User: The target is PTS fructose transporter subunit IIB from Psychromonas sp.

Target sequence: MSYKYLVYNLKDETKDHKMKKILAVTACTAGVAHTYMAAKILEKKAKERGLEIKVEKQGANGIDGRITQQDVEEASGIIFATDVGVTEMERFEGLVSVQGKVKDGIK

Starting nanobody, numbered sequentially along the chain: QVQLAESGGGLVQPGGSLRLSCSASGGTFNFYYLGWYRQAPGKQRELVASIIDIDDPETNYADSVKGRFTISRDNVEKRVYLEMNNLKPEDTAVYYCNAGDSDDEYWGQGTQVTVSS

Here is the predicted structure of the unmutated complex.
Amino acid sequence: MSYKYLVYNLKDETKDHKMKKILAVTACTAGVAHTYMAAKILEKKAKERGLEIKVEKQGANGIDGRITQQDVEEASGIIFATDVGVTEMERFEGLVSVQGKVKDGIK
Amino acid sequence: QVQLAESGGGLVQPGGSLRLSCSASGGTFNFYYLGWYRQAPGKQRELVASIIDIDDPETNYADSVKGRFTISRDNVEKRVYLEMNNLKPEDTAVYYCNAGDSDDEYWGQGTQVTVSS
Repeated sequence: MSYKYLVYNLKDETKDHKMKKILAVTACTAGVAHTYMAAKILEKKAKERGLEIKVEKQGANGIDGRITQQDVEEASGIIFATDVGVTEMERFEGLVSVQGKVKDGIK
Repeated sequence: QVQLAESGGGLVQPGGSLRLSCSASGGTFNFYYLGWYRQAPGKQRELVASIIDIDDPETNYADSVKGRFTISRDNVEKRVYLEMNNLKPEDTAVYYCNAGDSDDEYWGQGTQVTVSS
């Protein structure tokens, strides 16, 4: 499943075609490289669609690019590109969300 | 089979410089992700610097090394470098090269950097 499909699915779930900012979390079991690769690809796909995006990377080395409460308040929705559970998942309660896998999107 | 090998580590005085090199063998040099990580005794491994993307490269640095360290890649010689300037005792660690493509991730065995007066 391509990451452009995740962005399209999120747009459908929000039902708001004026969506401007989205969030994402990437997290992978096996390694740190795929988490960062996924983040870069999501950023490129959001840019192609004129969307601002902030991607939090979670891994063995902790959290990089932590999503803040202000980011949550500004966002229309969130993409989870994850193979493992998301640390501090309660931050995203109430956001429209879609779920995908890390490695499927980097291919 | 891809293998990564680090070199250029050693003992250096504070304020000194080192250039780490990581060579890749046994495959093509098509890695979308290249990174340097380090691990000091008693600490978790941490990201030092990375390059993401082949066609539109983006570099990232840990705050503790910004302005002192520079990552670069040479696709012709199939190497990634870490230029380390103004070294400090807290930079003492084993430095690891990391590479990733769409299917796999690879790690080198590490090279020791010791910054001590």

Advisor: Every structure and binding change described here is a computational prediction, not an observation.

User: How does the nanobody mutant Y32K/E58D/N98D fare?

Advisor: It ranks better than the start and becomes the running best. In CDR1, Lys32 rests against target Met37 as tyrosine did. In CDR2, the shorter Asp58 keeps the salt bridge to target Lys40 and adds packing there, while Asp98 in CDR3 only grazes the target. Binder Ile54 gains contact with target Met37 and Ile41, and binder Asp55 replaces Asp53 as the partner of target Lys44. No single mutation can take the credit.

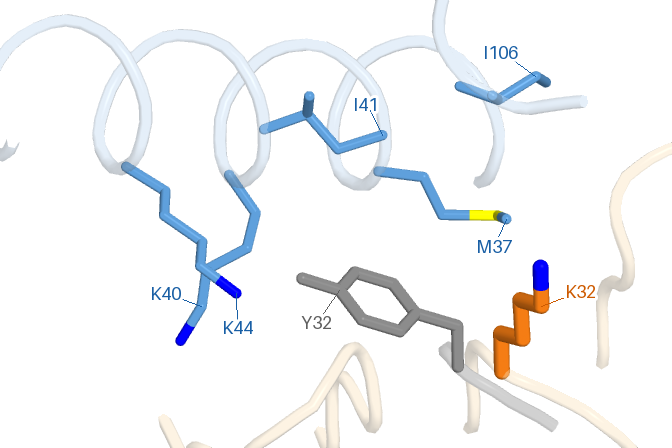
Y32K, with the old side chain gray, the new one orange, and target Met37, Lys40, Ile41, Lys44 and Ile106 blue. Only one of the repeated predictions is pictured each time, with dashes for its possible hydrogen bonds; the discussion ignores those that don't recur across predictions.

User: What about Y33L in CDR1?

Advisor: It is predicted to bind more weakly than the running best. Binder Tyr33 lies against target Ala33, Tyr36 and Met37. Leucine keeps only Met37 and picks up target Ile106 as the pose shifts, suggesting that its shorter, branched side chain cannot span the original patch.

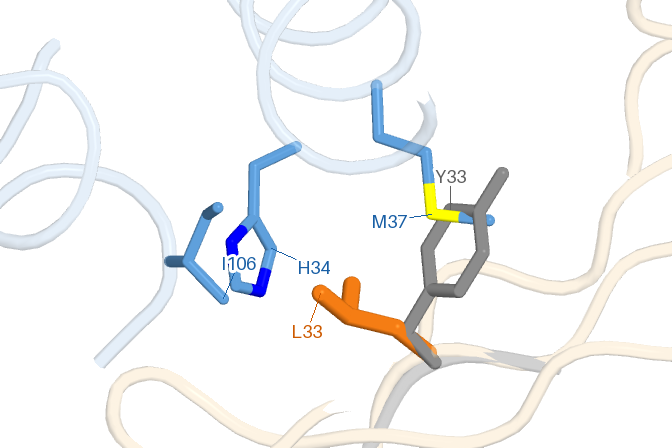
Y33L, with the old binder laid onto the new pose, near target His34, Met37 and Ile106.

User: What does D104W do in CDR3?

Advisor: It ranks about the same and is not kept. Aspartate and tryptophan both merely brush target His34. New backbone hydrogen bonds from binder Ile52 and Ile54 to target Lys40 bring no clear benefit.

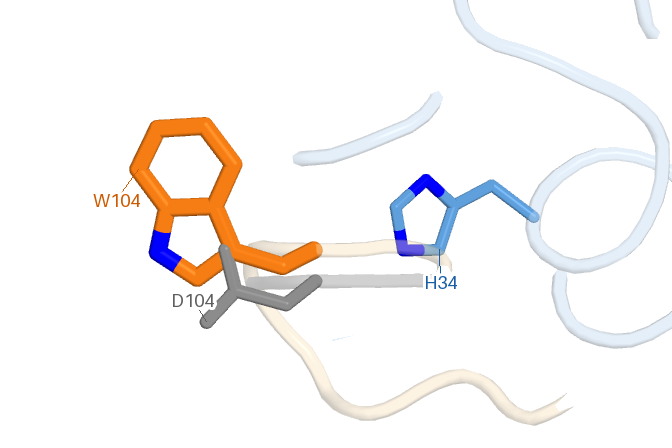
D104W beside target His34.

User: And Y33F?

Advisor: The calculation favors it, and it joins the running best. Phenylalanine covers the same target Ala33, Tyr36 and Met37, while binder Trp107 loses contact with target Val32. The contacts don't explain the gain, though this largely nonpolar patch may prefer a ring without a hydroxyl.

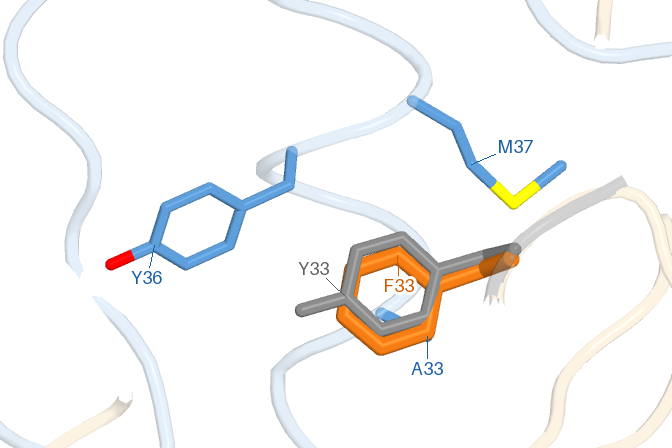
Y33F with target Ala33, Tyr36 and Met37.

User: How does D103P in CDR3 compare?

Advisor: It is inferior by the score, so Asp103 stays. Either residue only skims target His34 here, leaving no evident cause in the contacts. Proline may constrain the loop, or the lost charge may matter.

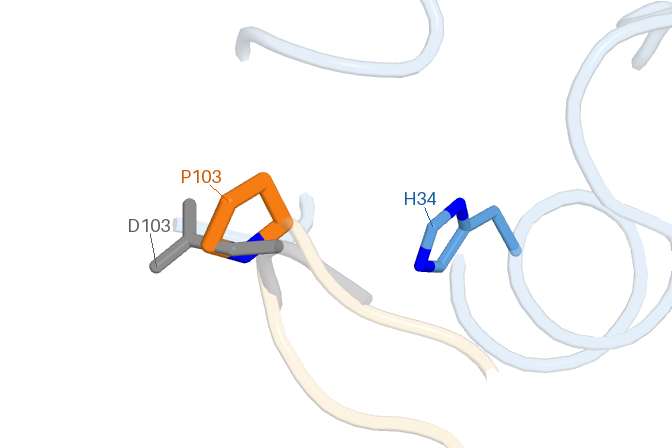
D103P near target His34.

User: What happens with G100A, in the same loop?

Advisor: It is predicted to strengthen binding and is carried forward. Glycine grazes target Ala33, and alanine extends that light touch to His34 and Met37. In the binder framework, Gln44 gains a hydrogen bond to the backbone of target Asn61, and Trp107 regains target Val32. The methyl group may fill a small gap or steady the loop.

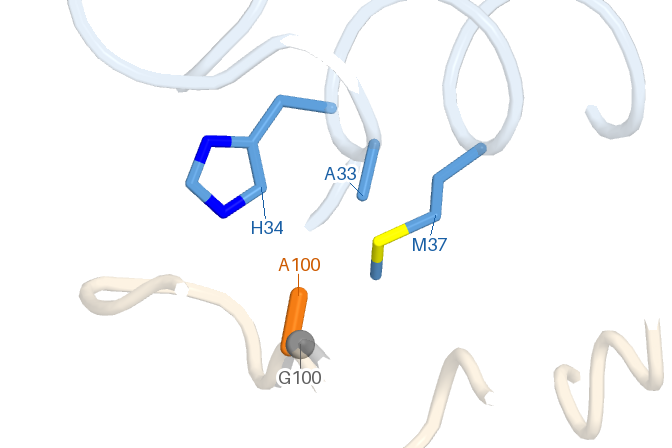
G100A with target Ala33, His34 and Met37.

User: What about F33Y/I54G/D98N?

Advisor: This mutant ranks far worse than the running best. Binder residues 33 and 52 lose target Tyr36, Gly54 gives up isoleucine's hold on target Met37 and Ile41, and binder Asp55 loses its salt bridge. Asn98 remains a marginal contact. Reduced hydrophobic packing is a plausible cause, but the three mutations aren't separated here.

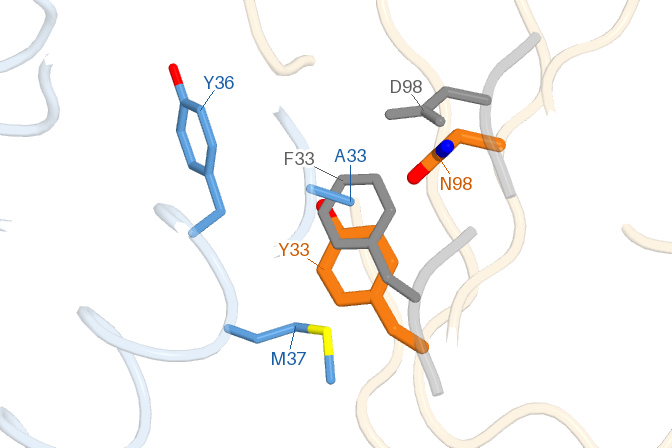
F33Y and D98N with target Ala33, Tyr36 and Met37.

User: And F33A/I52V/S102N?

Advisor: It is strongly disfavored by the calculation. Binder Ala33 reaches only target Met37, and binder Val52 trades target Tyr36 for Met37. In CDR3, Asn102 swaps serine's hydrogen bond to the backbone of target Ile106 for a backbone bond with His34. Framework contacts with target Asn61 also vanish. The smaller side chains probably cover the target less well, though the blame can't be apportioned.

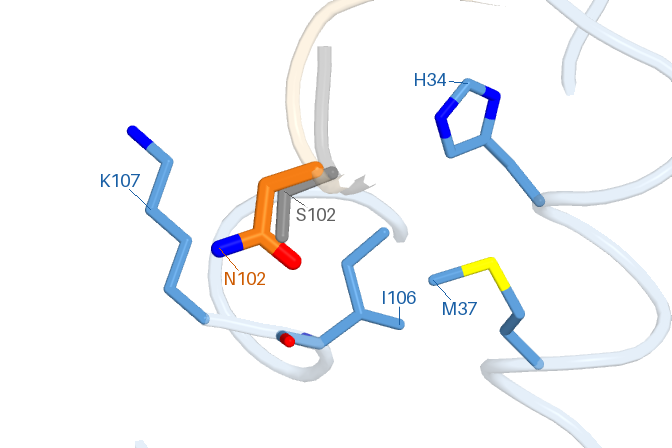
S102N with target His34, Met37, Ile106 and Lys107.

User: What does I54W do in CDR2?

Advisor: It is predicted to weaken binding. Tryptophan keeps isoleucine's contacts with target Met37 and Ile41 and adds Ile106, but binder Lys32 comes off target Met37. The bulky ring may crowd its neighbors.

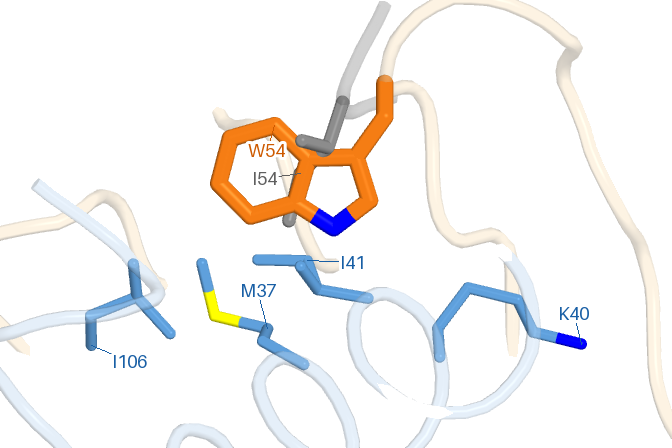
I54W with target Met37, Lys40, Ile41 and Ile106.

User: How about D58P/S102P/D103P?

Advisor: It is far inferior by the score, and its placement is too uncertain for new contacts to be described. In the running best, Asp58 and Asp103 form salt bridges with target Lys40 and Lys107, and Ser102 bonds to the backbone of target Ile106. Proline side chains can do none of this and may also distort the loops.

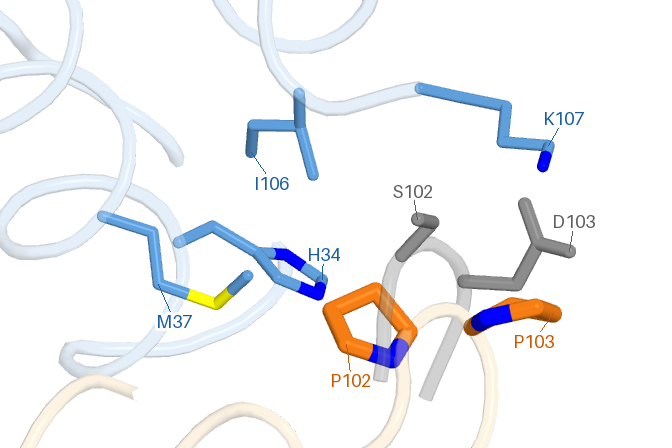
S102P and D103P with target His34, Met37, Ile106 and Lys107.

User: What comes of D101S in CDR3?

Advisor: Predicted binding is essentially unchanged, and Asp101 stays. The backbone hydrogen bond to target His34 survives, which may be why the side chain matters little. Binder Ser102 gains a similar bond but loses its packing against target Lys107.

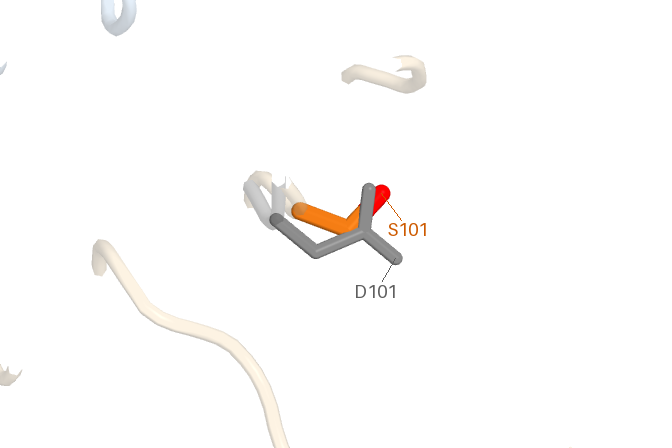
D101S, with no target residue close enough to be drawn.

User: And E105L, further along CDR3?

Advisor: It ranks worse. Glutamate nestles against target Gly31, Val32 and Ala33 and hydrogen-bonds to the backbone of the latter two. Leucine retains only the Gly31 contact, and binder Trp107 loses target Val32. Those backbone groups lie at the start of a helix, where exposed amides typically welcome a carboxylate, so leucine is probably a poor match.

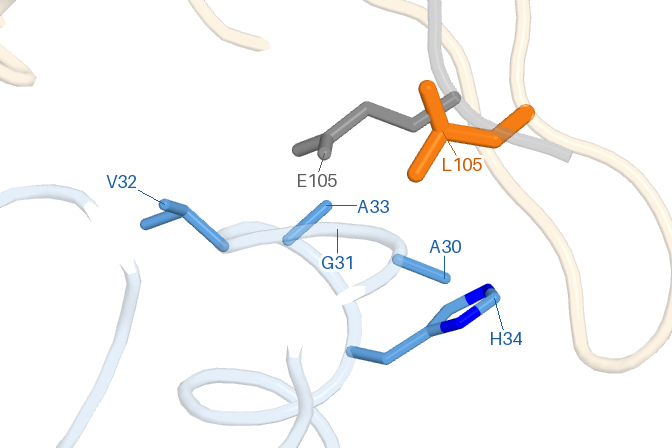
E105L with target Ala30, Gly31, Val32, Ala33 and His34.

User: How does F33L fare?

Advisor: This mutant is predicted to bind far more weakly. As with Y33L, the pose shifts and leucine exchanges target Ala33 and Tyr36 for Ile106. Binder Ile52 also leaves target Tyr36. Hydrophobicity alone seems insufficient without suitable reach and shape.

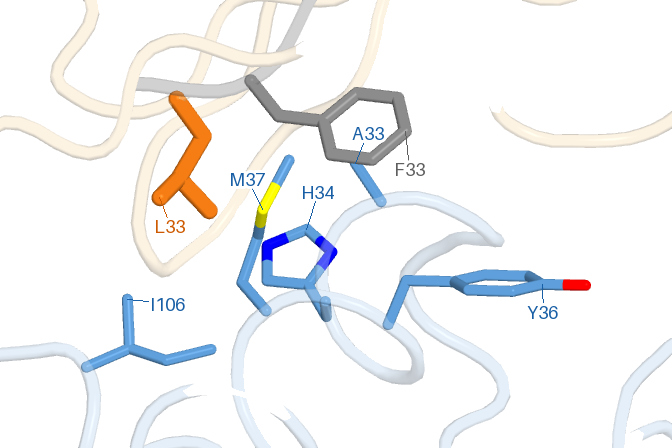
F33L, with the old binder laid onto the new pose where it shifts, near target Ala33, His34, Tyr36, Met37 and Ile106.

User: What about D98Y?

Advisor: The calculation strongly disfavors it. Tyrosine presses against target Ala33, which aspartate hardly reaches, and the pose shifts. CDR2 gains contacts with target Lys40 and Lys44, but binder Gln44 and Arg45 lose target Asn61, and binder Ile54 loses target Met37. The ring probably needs more room than this site offers.

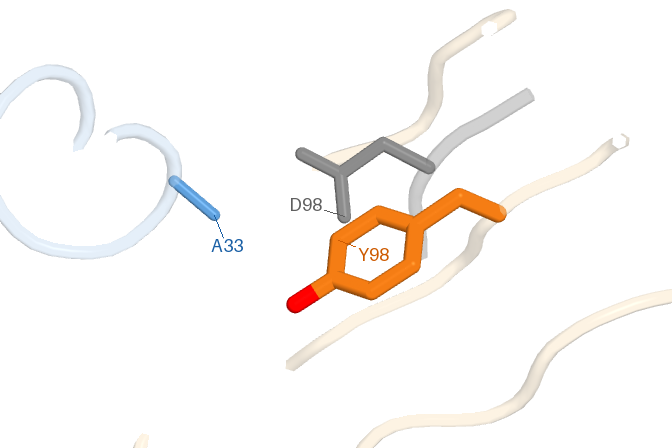
D98Y beside target Ala33.

User: What does A100S do?

Advisor: It ranks worse than the running best. Serine still grazes target Ala33 but no longer His34 or Met37, and binder Gln44 loses its bond to target Asn61. Since alanine also outranks glycine, a small nonpolar side chain seems to fit best.

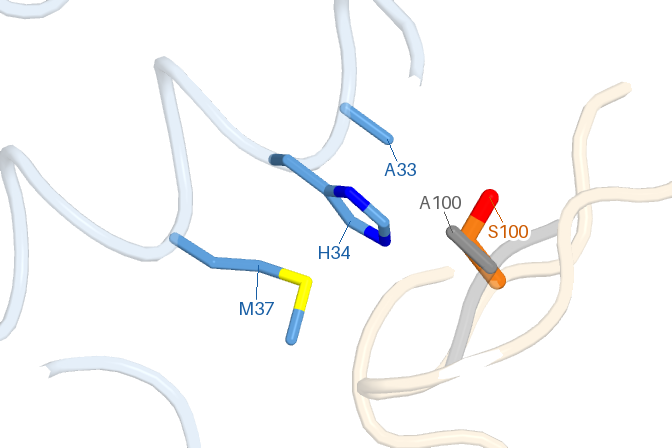
A100S with target Ala33, His34 and Met37.

User: And F33Y on its own?

Advisor: It is inferior by the score. Tyrosine keeps target Ala33 and Met37 but loses Tyr36, and a new hydrogen bond from binder Arg45 to target Asn61 doesn't compensate. The drop is smaller than for F33Y/I54G/D98N, suggesting that one or both of the other mutations added to that loss.

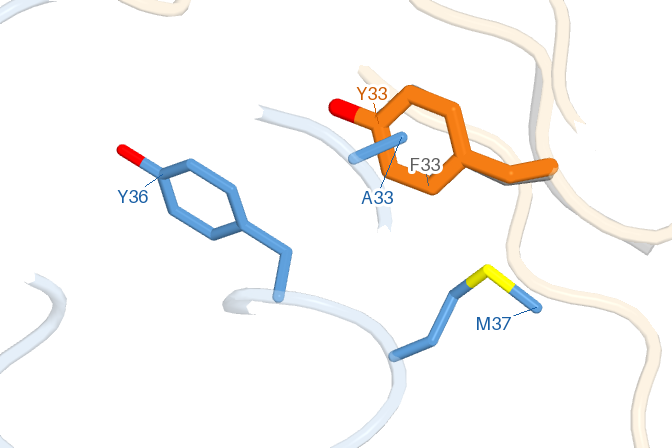
F33Y with target Ala33, Tyr36 and Met37.

User: How does F33M compare?

Advisor: It ranks about level, and Phe33 stays. Methionine reaches the same target Ala33, Tyr36 and Met37, with a few contacts rearranged elsewhere. An aromatic ring therefore seems dispensable if a long, flexible, nonpolar chain covers the patch.

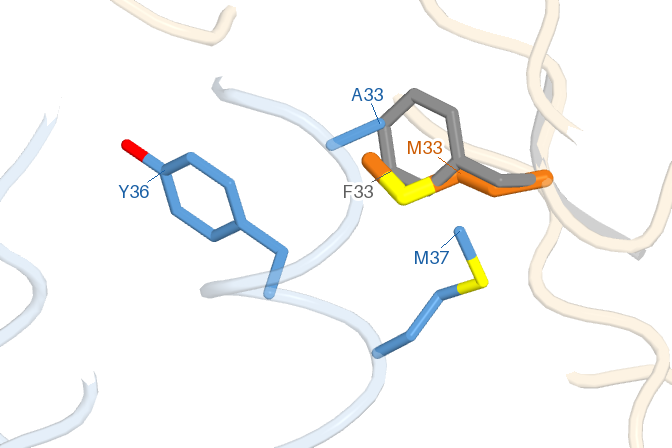
F33M with target Ala33, Tyr36 and Met37.

User: What happens with D55Q in CDR2?

Advisor: Predicted binding hardly moves, and the mutation is not kept. The salt bridge to target Lys44 gives way to faint contact with Lys44 and Lys45. Binder Asp56 also pairs with that Lys44 in the running best, which may cushion the loss.

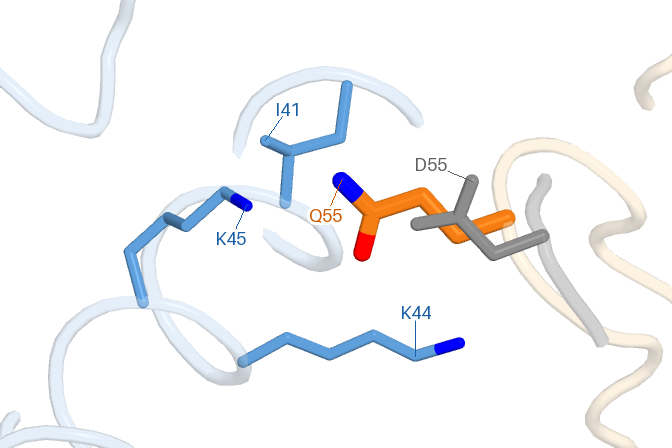
D55Q with target Ile41, Lys44 and Lys45.

User: Which design is best overall, and what does this target want?

Advisor: The best carries Y32K/Y33F/E58D/N98D/G100A. It ranks far better than the start, and its interface is predicted with moderate confidence.

Its sequence is: QVQLAESGGGLVQPGGSLRLSCSASGGTFNFKFLGWYRQAPGKQRELVASIIDIDDPDTNYADSVKGRFTISRDNVEKRVYLEMNNLKPEDTAVYYCDAADSDDEYWGQGTQVTVSS

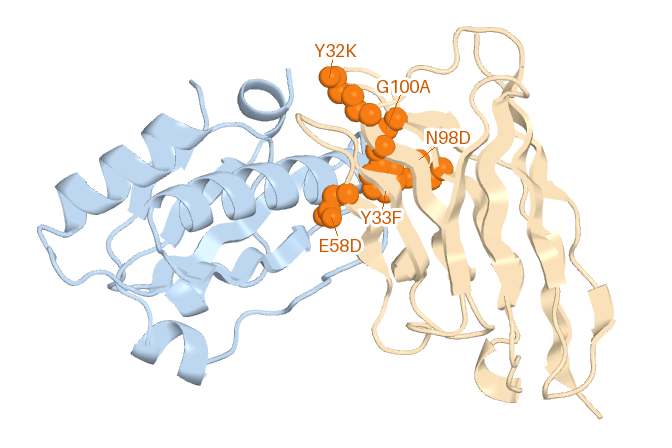
The whole final complex, with the target pale blue, the binder pale orange and side chains that differ from the start as orange spheres.

The predictions favor well-fitted nonpolar cover over target Ala33, Tyr36, Met37 and Ile41. Binder position 33 does best with phenylalanine or methionine, supported by Ile52 and Ile54, and position 100 prefers alanine to glycine or serine.

Around that core, they favor polar partners. Binder Glu105 bonds to the backbone of target Val32 and Ala33, and binder Ser102 to that of target Ile106. Binder aspartates 58, 55 and 56, and 103 meet target Lys40, Lys44 and Lys107 respectively, though Asp55 appears replaceable. The framework takes part too, with Gln44 and Arg45 at target Asn61, and Tyr37 and Trp107 at target Val32.

In the binder, the predictions disfavor leucine or tyrosine at 33, tryptophan at 54, tyrosine at 98, proline at 103 and leucine at 105. Combinations that trim the hydrophobic core or put several prolines in the contact loops rank far worse.